The target was the Campylobacter NAD(P)H oxidoreductase YRKL: MTQVYGGGDIDAAREQELIRAHDALVLQFPLHNFSCPPILKSWIDAVMTHGFAYGRGSDGIAGRKVALAVTAGIKKNDYCPQGRYHFSLREVLTPFELAFKYYFRADYRDFFAFYGAEETPGVDYVSSQDDLECGAREYAEFLRNLG

Starting antibody Fv, with heavy (HC) and light (LC) chains each numbered sequentially: VH: EVQLVESGGGLVQPGGSLRLSCAASGFNFGWSSMNWVRQAPGKGLEWVGEIKPKALSYTTHYAESVKGRFTISRDDSKNSLYLQMNSLKTEDTAVYYCARRKNFYFFIFSLQVGLDPWGQGTTVTVSS VL: DIVMTQTPLSLSVTPGQPASISCKSSQSLVDDNGFNNLNWVLQKPGQSPQRLIYEVSSRSSGVPDRFSGSGSGTDFTLKISRVEAEDVGVYYCMQPLELPTFGQGTKLEIK

Predicted complex (target, then binder):
Amino acid sequence: MTQVYGGGDIDAAREQELIRAHDALVLQFPLHNFSCPPILKSWIDAVMTHGFAYGRGSDGIAGRKVALAVTAGIKKNDYCPQGRYHFSLREVLTPFELAFKYYFRADYRDFFAFYGAEETPGVDYVSSQDDLECGAREYAEFLRNLG
Amino acid sequence: EVQLVESGGGLVQPGGSLRLSCAASGFNFGWSSMNWVRQAPGKGLEWVGEIKPKALSYTTHYAESVKGRFTISRDDSKNSLYLQMNSLKTEDTAVYYCARRKNFYFFIFSLQVGLDPWGQGTTVTVSS
Amino acid sequence: DIVMTQTPLSLSVTPGQPASISCKSSQSLVDDNGFNNLNWVLQKPGQSPQRLIYEVSSRSSGVPDRFSGSGSGTDFTLKISRVEAEDVGVYYCMQPLELPTFGQGTKLEIK
Repeated sequence: MTQVYGGGDIDAAREQELIRAHDALVLQFPLHNFSCPPILKSWIDAVMTHGFAYGRGSDGIAGRKVALAVTAGIKKNDYCPQGRYHFSLREVLTPFELAFKYYFRADYRDFFAFYGAEETPGVDYVSSQDDLECGAREYAEFLRNLG
Repeated sequence: EVQLVESGGGLVQPGGSLRLSCAASGFNFGWSSMNWVRQAPGKGLEWVGEIKPKALSYTTHYAESVKGRFTISRDDSKNSLYLQMNSLKTEDTAVYYCARRKNFYFFIFSLQVGLDPWGQGTTVTVSS
Repeated sequence: DIVMTQTPLSLSVTPGQPASISCKSSQSLVDDNGFNNLNWVLQKPGQSPQRLIYEVSSRSSGVPDRFSGSGSGTDFTLKISRVEAEDVGVYYCMQPLELPTFGQGTKLEIK
């Protein structure tokens, strides 16, 4: 059964206990306006505290496997210097790498992305069935390397 | 290199006791749920029990066949897992493996991805 | 308790030929988030068990791609596209959702 948080009632101590009881932390989210959803940002801010994620003697995130799994509605070729947005998705996700890899000192295992998953009217394209099947197979490979 | 090494097996009479140990290295033992699984001669694998890490209050769970007779404990400072077996029966004869539970936290749910790695096993023989 | 039932219990295969093992669970292994919680474990002769596949189809590190898993809900299959001599052993399906339980095992032998 999935536990769902309301936006204002994140139990940081409980979440920190859950993180300490797992081998890896996977931040799975849709990419909204080139960033994460508000609930995930609120969770990060509430849970990644002094003494747990950073600061002297913190050991909650240091050395722990952390990875991102994102759905990006925009096609992969638009995320490059010659593409529509001029930056790679890796560059768009730099704030997470800075925080988790360098500031919290996680064993940062990079990210996986599903491209072209957006179904909002006015988006340039929707992935074909073959693209979705390939993405699912690649995600299974990514998870295999975590576990 | 991640390693689990069991010890303490031997020959014991019915009604007797043994204490098995499992030494862990190459991973953060204190973060992991740890398991005992056994295999009777010529038989398949049977889960024995699990102990949760400190973050989950060291909670233990046991298979019905051993409940009340076996006790799992751990010493995180020594990276060691223990199985105290009391009131042993001939049907407890088996190779005993320790194994680490692996899991991922996906922000709001836990995904259990099995037991990996396993130790080499230690043999317990209960006979008169 | 979730009962895991494997077929066949024994399998003899010529090297280079495919092999297939079925596992059925007494209850759905799908969690609330849509993940199927089914593992495959291999125990080679004289060795301890090793995790082969988790989440139905995700191969553990070092497992060759000739091993593939499929299925959902209560019905699962492990396939070996071309059996090699090193593949001999006993294959178990296993679920970690509740108190972990194992299938009876399928012994794979080379002819």

All structures were predicted, and each effect came from comparing modelled interfaces rather than from measurement.

## Round 1

The variant with Y to K at LC position 54 was predicted to bind less strongly than the starting design, which remained the template. This framework tyrosine had rested against target R144 and G147 and hydrogen-bonded to the backbone of L143 and R144. The variant could not be placed reliably, but lysine plausibly sacrificed ring packing while bringing positive charge near an arginine.

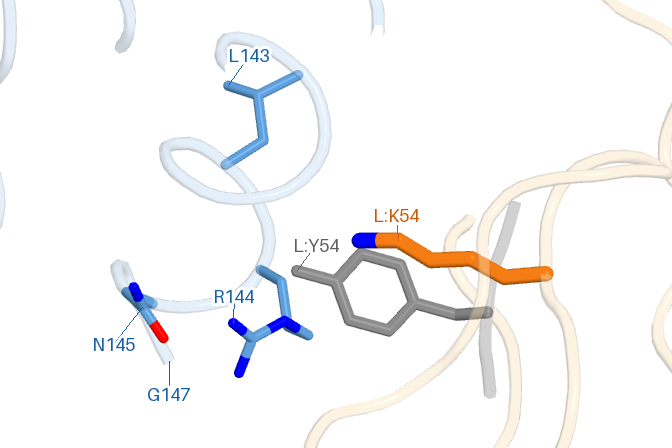
LC Y to K at position 54 near target L143, R144 and G147, with the old side chain gray, the new orange and target residues blue. The close-ups each come from a single predicted structure, whose polar contacts are dashed; the text follows the consensus of the predictions, so the two can differ.

## Round 2

W to E at HC position 31, Y to N at HC 105 and S to R at LC 58 together brought a decline in predicted affinity. HC W31 had contacted target G63 and R64, and HC Y105 had lain against target L18, I19, H22 and L25, whereas LC S58 was peripheral. No dependable pose emerged, and losing either aromatic residue could have contributed.

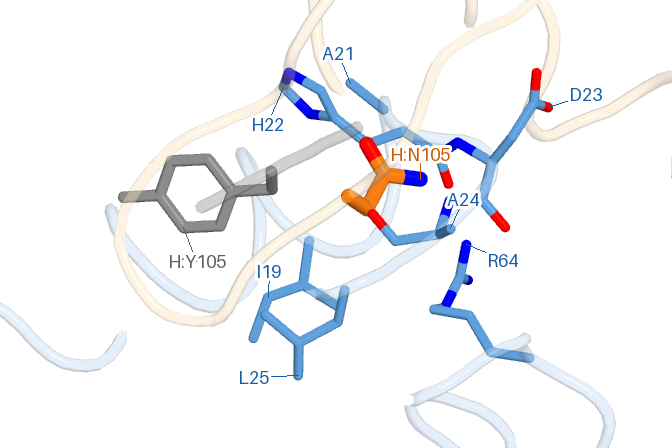
HC Y to N at position 105, overlaid on the template pose, near target I19, H22 and L25.

## Round 3

For W to D at HC position 31, R to Y at HC 101 and K to R at HC 102, the net prediction was poorer binding. HC R101 had only grazed target D23, while HC K102 had contacted target D23 and G147. The new binding mode was uncertain, and no single mutation could be blamed.

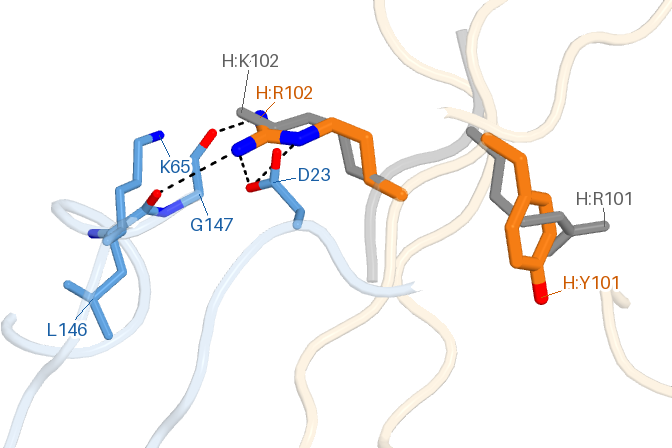
HC R to Y at position 101 and K to R at 102 near target D23, K65 and G147.

## Round 4

Taken alone, R to W at LC position 59 was expected to tighten binding, and the variant became the template. The arginine had formed a backbone hydrogen bond with target R144, but held two positive charges close together. Tryptophan instead lay against target R137. Relief of repulsion and new packing may have outweighed the hydrogen bonds lost nearby at LC R51 and Y54.

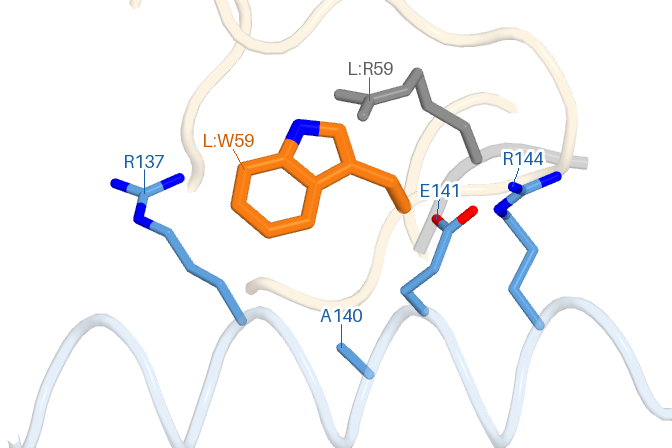
LC R to W at position 59 near target R137 and R144.

## Round 5

With A to K at HC position 55, the antibody was predicted to bind far less strongly than the template. Alanine had sat against target R20. Lysine's placement was unresolved, but a long, positive side chain probably suited this arginine neighbour poorly.

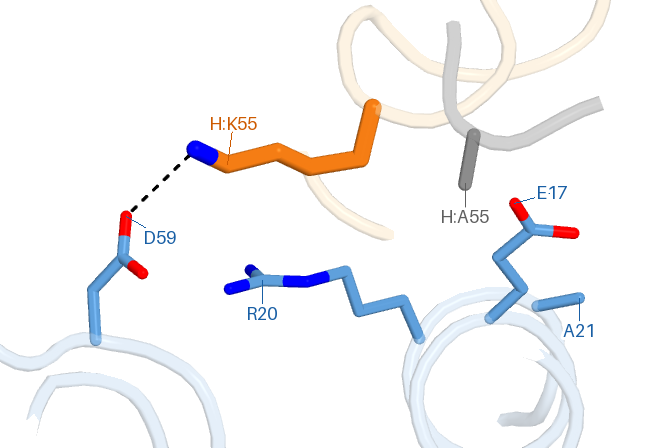
HC A to K at position 55 near target E17, R20 and A21.

## Round 6

F to I at HC position 104 improved predicted affinity and was carried forward. Phenylalanine had contacted target A24, L143 and L146; isoleucine contacted A24, V26 and L143. Its β-branched side chain, which favors extended backbones, may have fitted better along the target strand carrying A24 and V26.

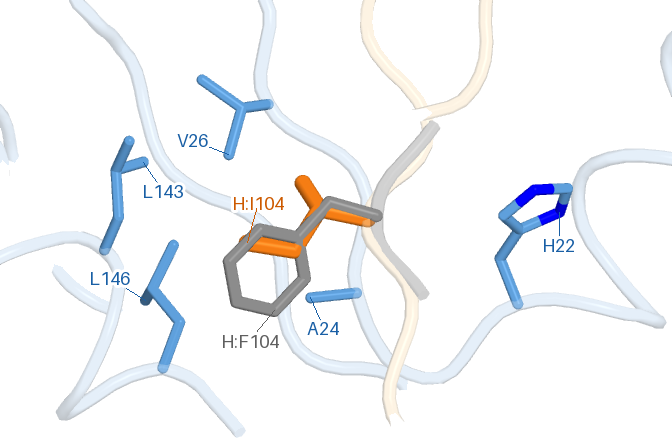
HC F to I at position 104 near target A24, V26, L143 and L146.

## Round 7

The verdict on W to I at HC position 31 was much poorer modelled binding. The indole had covered target G63 and R64, and its replacement yielded no trustworthy complex. A branched aliphatic group may have been a poor substitute for a flat ring here.

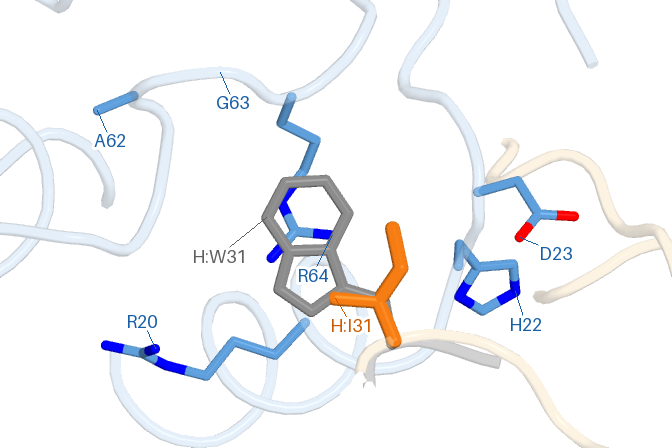
HC W to I at position 31, overlaid on the template pose, near target R20, G63 and R64.

## Round 8

By itself, F to L at HC position 106 left expected binding about as tight as the template's and was not retained. Leucine kept contact with target V26 but lost Q28 and L143. A new backbone hydrogen bond between HC F107 and target V26 may have helped compensate.

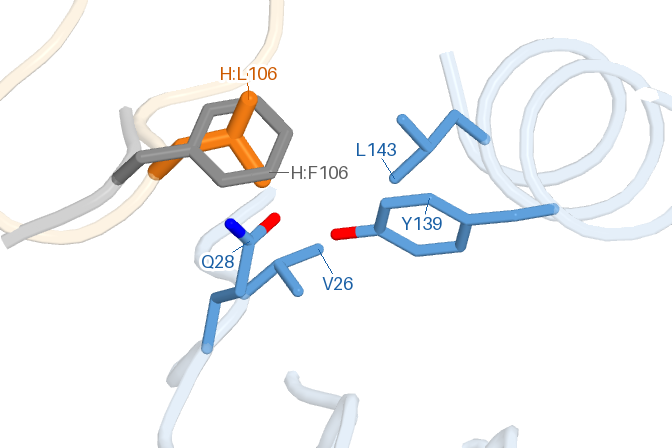
HC F to L at position 106 near target V26, Q28 and L143.

## Round 9

The variant carrying only Y to N at HC position 105 was computed to bind far more weakly than the template. Tyrosine had hydrogen-bonded to target E15, nestled among L18, I19, H22 and L25, and paired its backbone with A24 and V26. No reliable pose was obtained, but asparagine was probably too small and polar for this largely hydrophobic site.

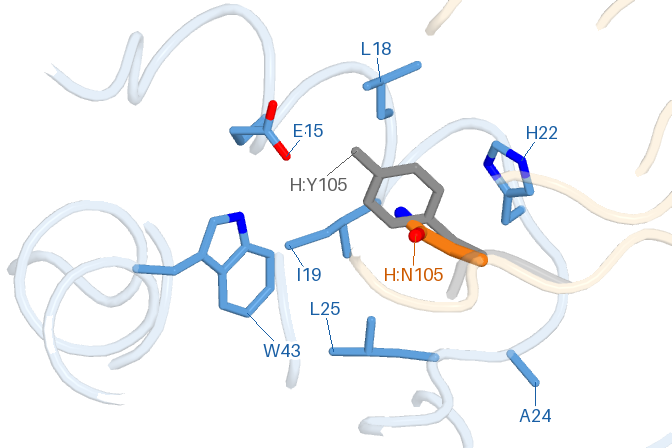
HC Y to N at position 105 near target E15, L18, I19 and L25.

## Round 10

S to E at LC position 61 produced little departure from the template's predicted affinity and was not kept. Both residues only brushed target R144, so the added charge formed no salt bridge. Packing shifted elsewhere without evident net effect.

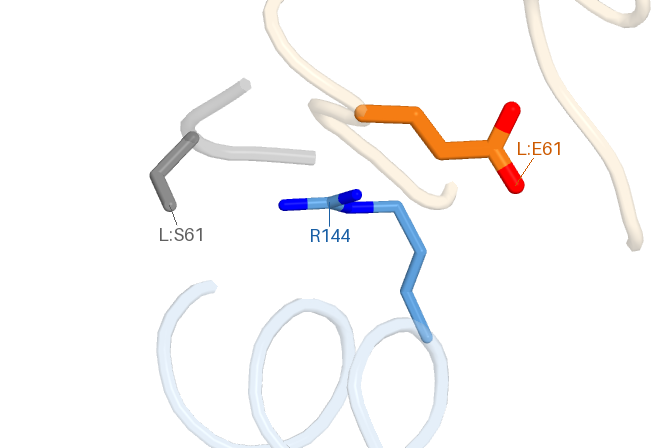
LC S to E at position 61 near target R144, with the template overlaid on the new pose.

## Round 11

For S to N at HC position 110, the result was much poorer predicted binding. Serine had both touched and hydrogen-bonded to target H22. Asparagine can also form hydrogen bonds, so its extra bulk or different geometry may have been responsible, although the model was too uncertain to show this.

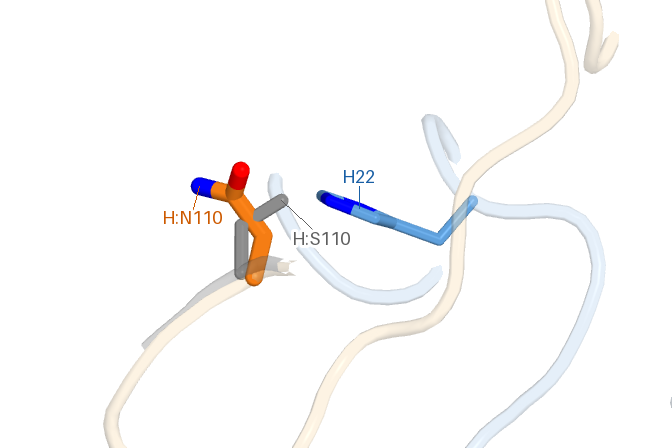
HC S to N at position 110 beside target H22.

## Round 12

On its own, K to R at HC position 102 was expected to strengthen binding, and it entered the template. Lysine had hydrogen-bonded to the backbone of target G147; arginine instead formed a salt bridge with target D23, despite the nearby positive K65. LC R51 and Y54 also regained hydrogen bonds to the target backbone. In hindsight, the accompanying mutations probably caused the decline in round 3.

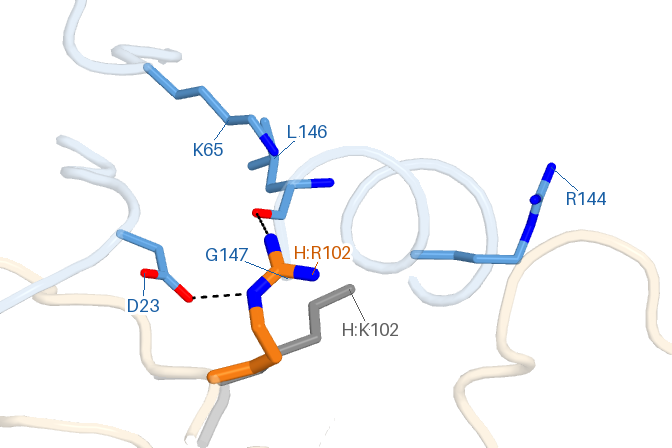
HC K to R at position 102 near target D23, K65 and G147.

## Round 13

With Y to F at HC position 105, modelled binding was weaker than the template's. Phenylalanine preserved the ring contacts and backbone pairing but lost the hydrogen bond to target E15, suggesting that the hydroxyl itself contributed.

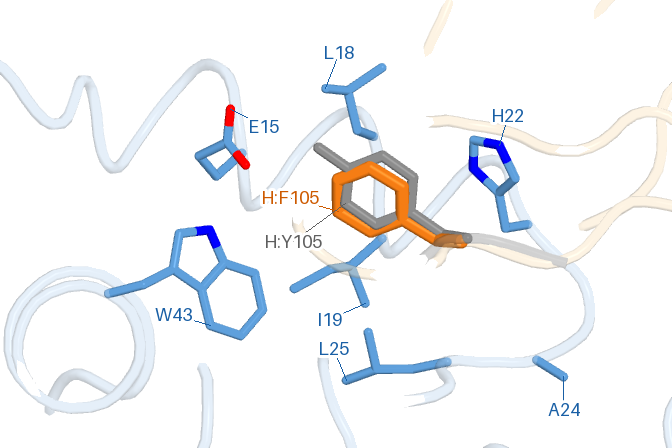
HC Y to F at position 105 near target E15, L18 and H22.

## Round 14

Combining W to L at HC position 31, Y to F at HC 105 and S to N at LC 58 gave a steep decline in predicted affinity. The mutations removed the indole beside target G63 and R64, the hydroxyl reaching target E15, and the serine against target A140. No credible pose resulted. The drop exceeded that of round 13, implicating one or both additional mutations.

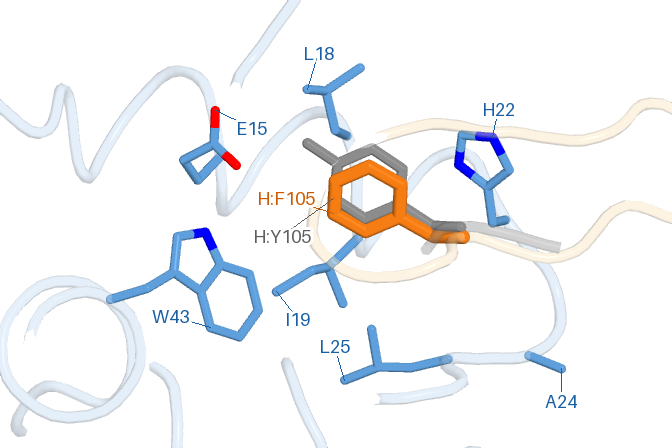
HC Y to F at position 105 near target E15, I19 and L25.

## Round 15

The prediction for R to Y at HC position 102 was poorer binding. Tyrosine contacted target D23, L146 and G147 and hydrogen-bonded to the backbone of L143 and G147. However, the salt bridge disappeared, as did hydrogen bonds from HC N103 to the backbone of target A21 and D23. The new contacts apparently did not repay these losses.

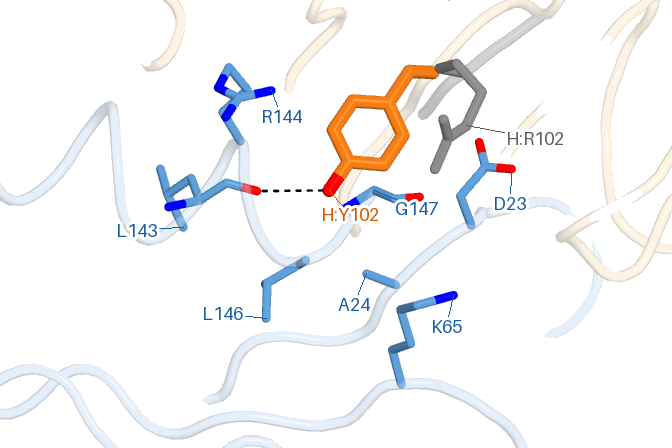
HC R to Y at position 102 near target D23, L143 and G147.

## Round 16

Taken together, P to N at HC position 53, N to S at HC 103 and Y to H at HC 105 were expected to loosen binding. HC N53 exchanged packing against target A21 for a hydrogen bond to the R20 backbone. HC S103 lacked asparagine's side-chain bonds to the backbone of target A21 and D23, while HC H105 still reached target E15 but no longer I19. Any of these losses could have mattered.

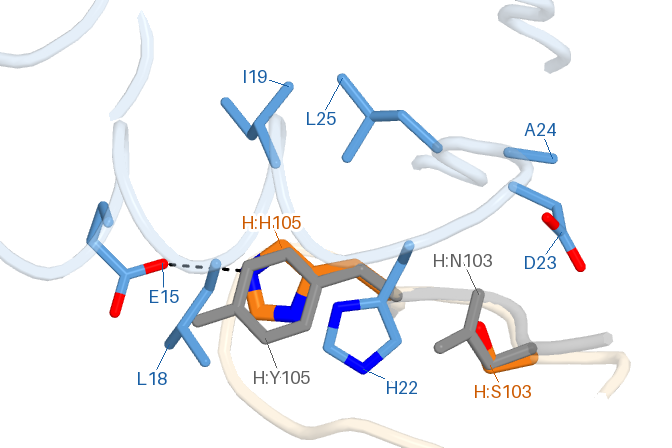
HC N to S at position 103 and Y to H at 105 near target E15, I19, H22 and D23.

## Round 17

The variant with W to Y at HC position 31, A to E at HC 55 and I to Q at HC 108 was predicted to bind more strongly than the template and replaced it. HC Y31 traded the contacts with target G63 and R64 for packing and a hydrogen bond with R20. HC E55 touched target E17 instead of R20, without a salt bridge, and HC Q108 lost the contact with target M1. Elsewhere, LC F35 gained contact with target Y139. The individual contributions were not separated.

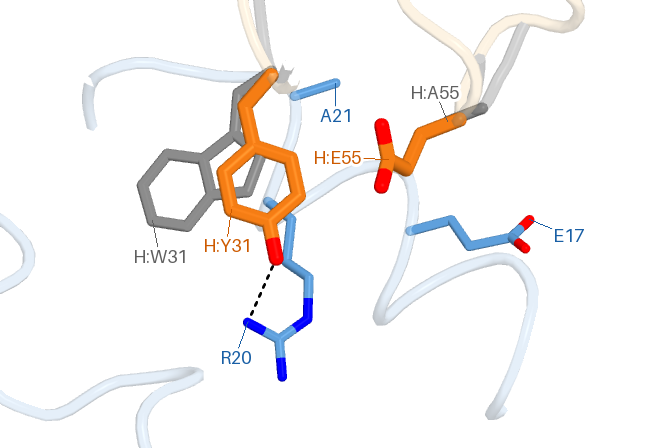
HC W to Y at position 31 and A to E at 55 near target E17, R20 and A21, with the template overlaid on the new pose.

## Final design and target preferences

The round 17 variant ranked best, with predicted binding far better than the starting design's. It carried HC Y31, E55, R102, I104 and Q108, together with LC W59.

Final sequence: VH: EVQLVESGGGLVQPGGSLRLSCAASGFNFGYSSMNWVRQAPGKGLEWVGEIKPKELSYTTHYAESVKGRFTISRDDSKNSLYLQMNSLKTEDTAVYYCARRRNIYFFQFSLQVGLDPWGQGTTVTVSS VL: DIVMTQTPLSLSVTPGQPASISCKSSQSLVDDNGFNNLNWVLQKPGQSPQRLIYEVSSWSSGVPDRFSGSGSGTDFTLKISRVEAEDVGVYYCMQPLELPTFGQGTKLEIK

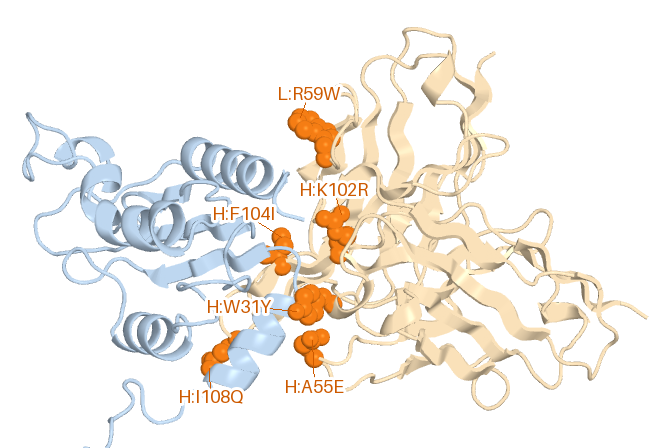
The final complex, with the target pale blue, the antibody pale orange and side chains differing from the start as orange spheres.

The predictions favored an HC CDR3 loop that paired its backbone with target residues 23 to 26. Along it, they preferred arginine at HC 102 for target D23, isoleucine at HC 104 for the hydrophobic strand surface, tyrosine at HC 105 for both ring and hydroxyl, and a small serine at HC 110 beside target H22. HC N103 supplied hydrogen bonds, HC F107 rested against target I39 and W43, and HC 106 accepted phenylalanine or leucine.

Around this core, the models favored aromatic residues at HC 31, LC 54 and LC 59. They disfavored positive charge at HC 55 near target R20 and at LC 54 or 59 near target R144, along with isoleucine at HC 31 and asparagine at HC 105 or 110.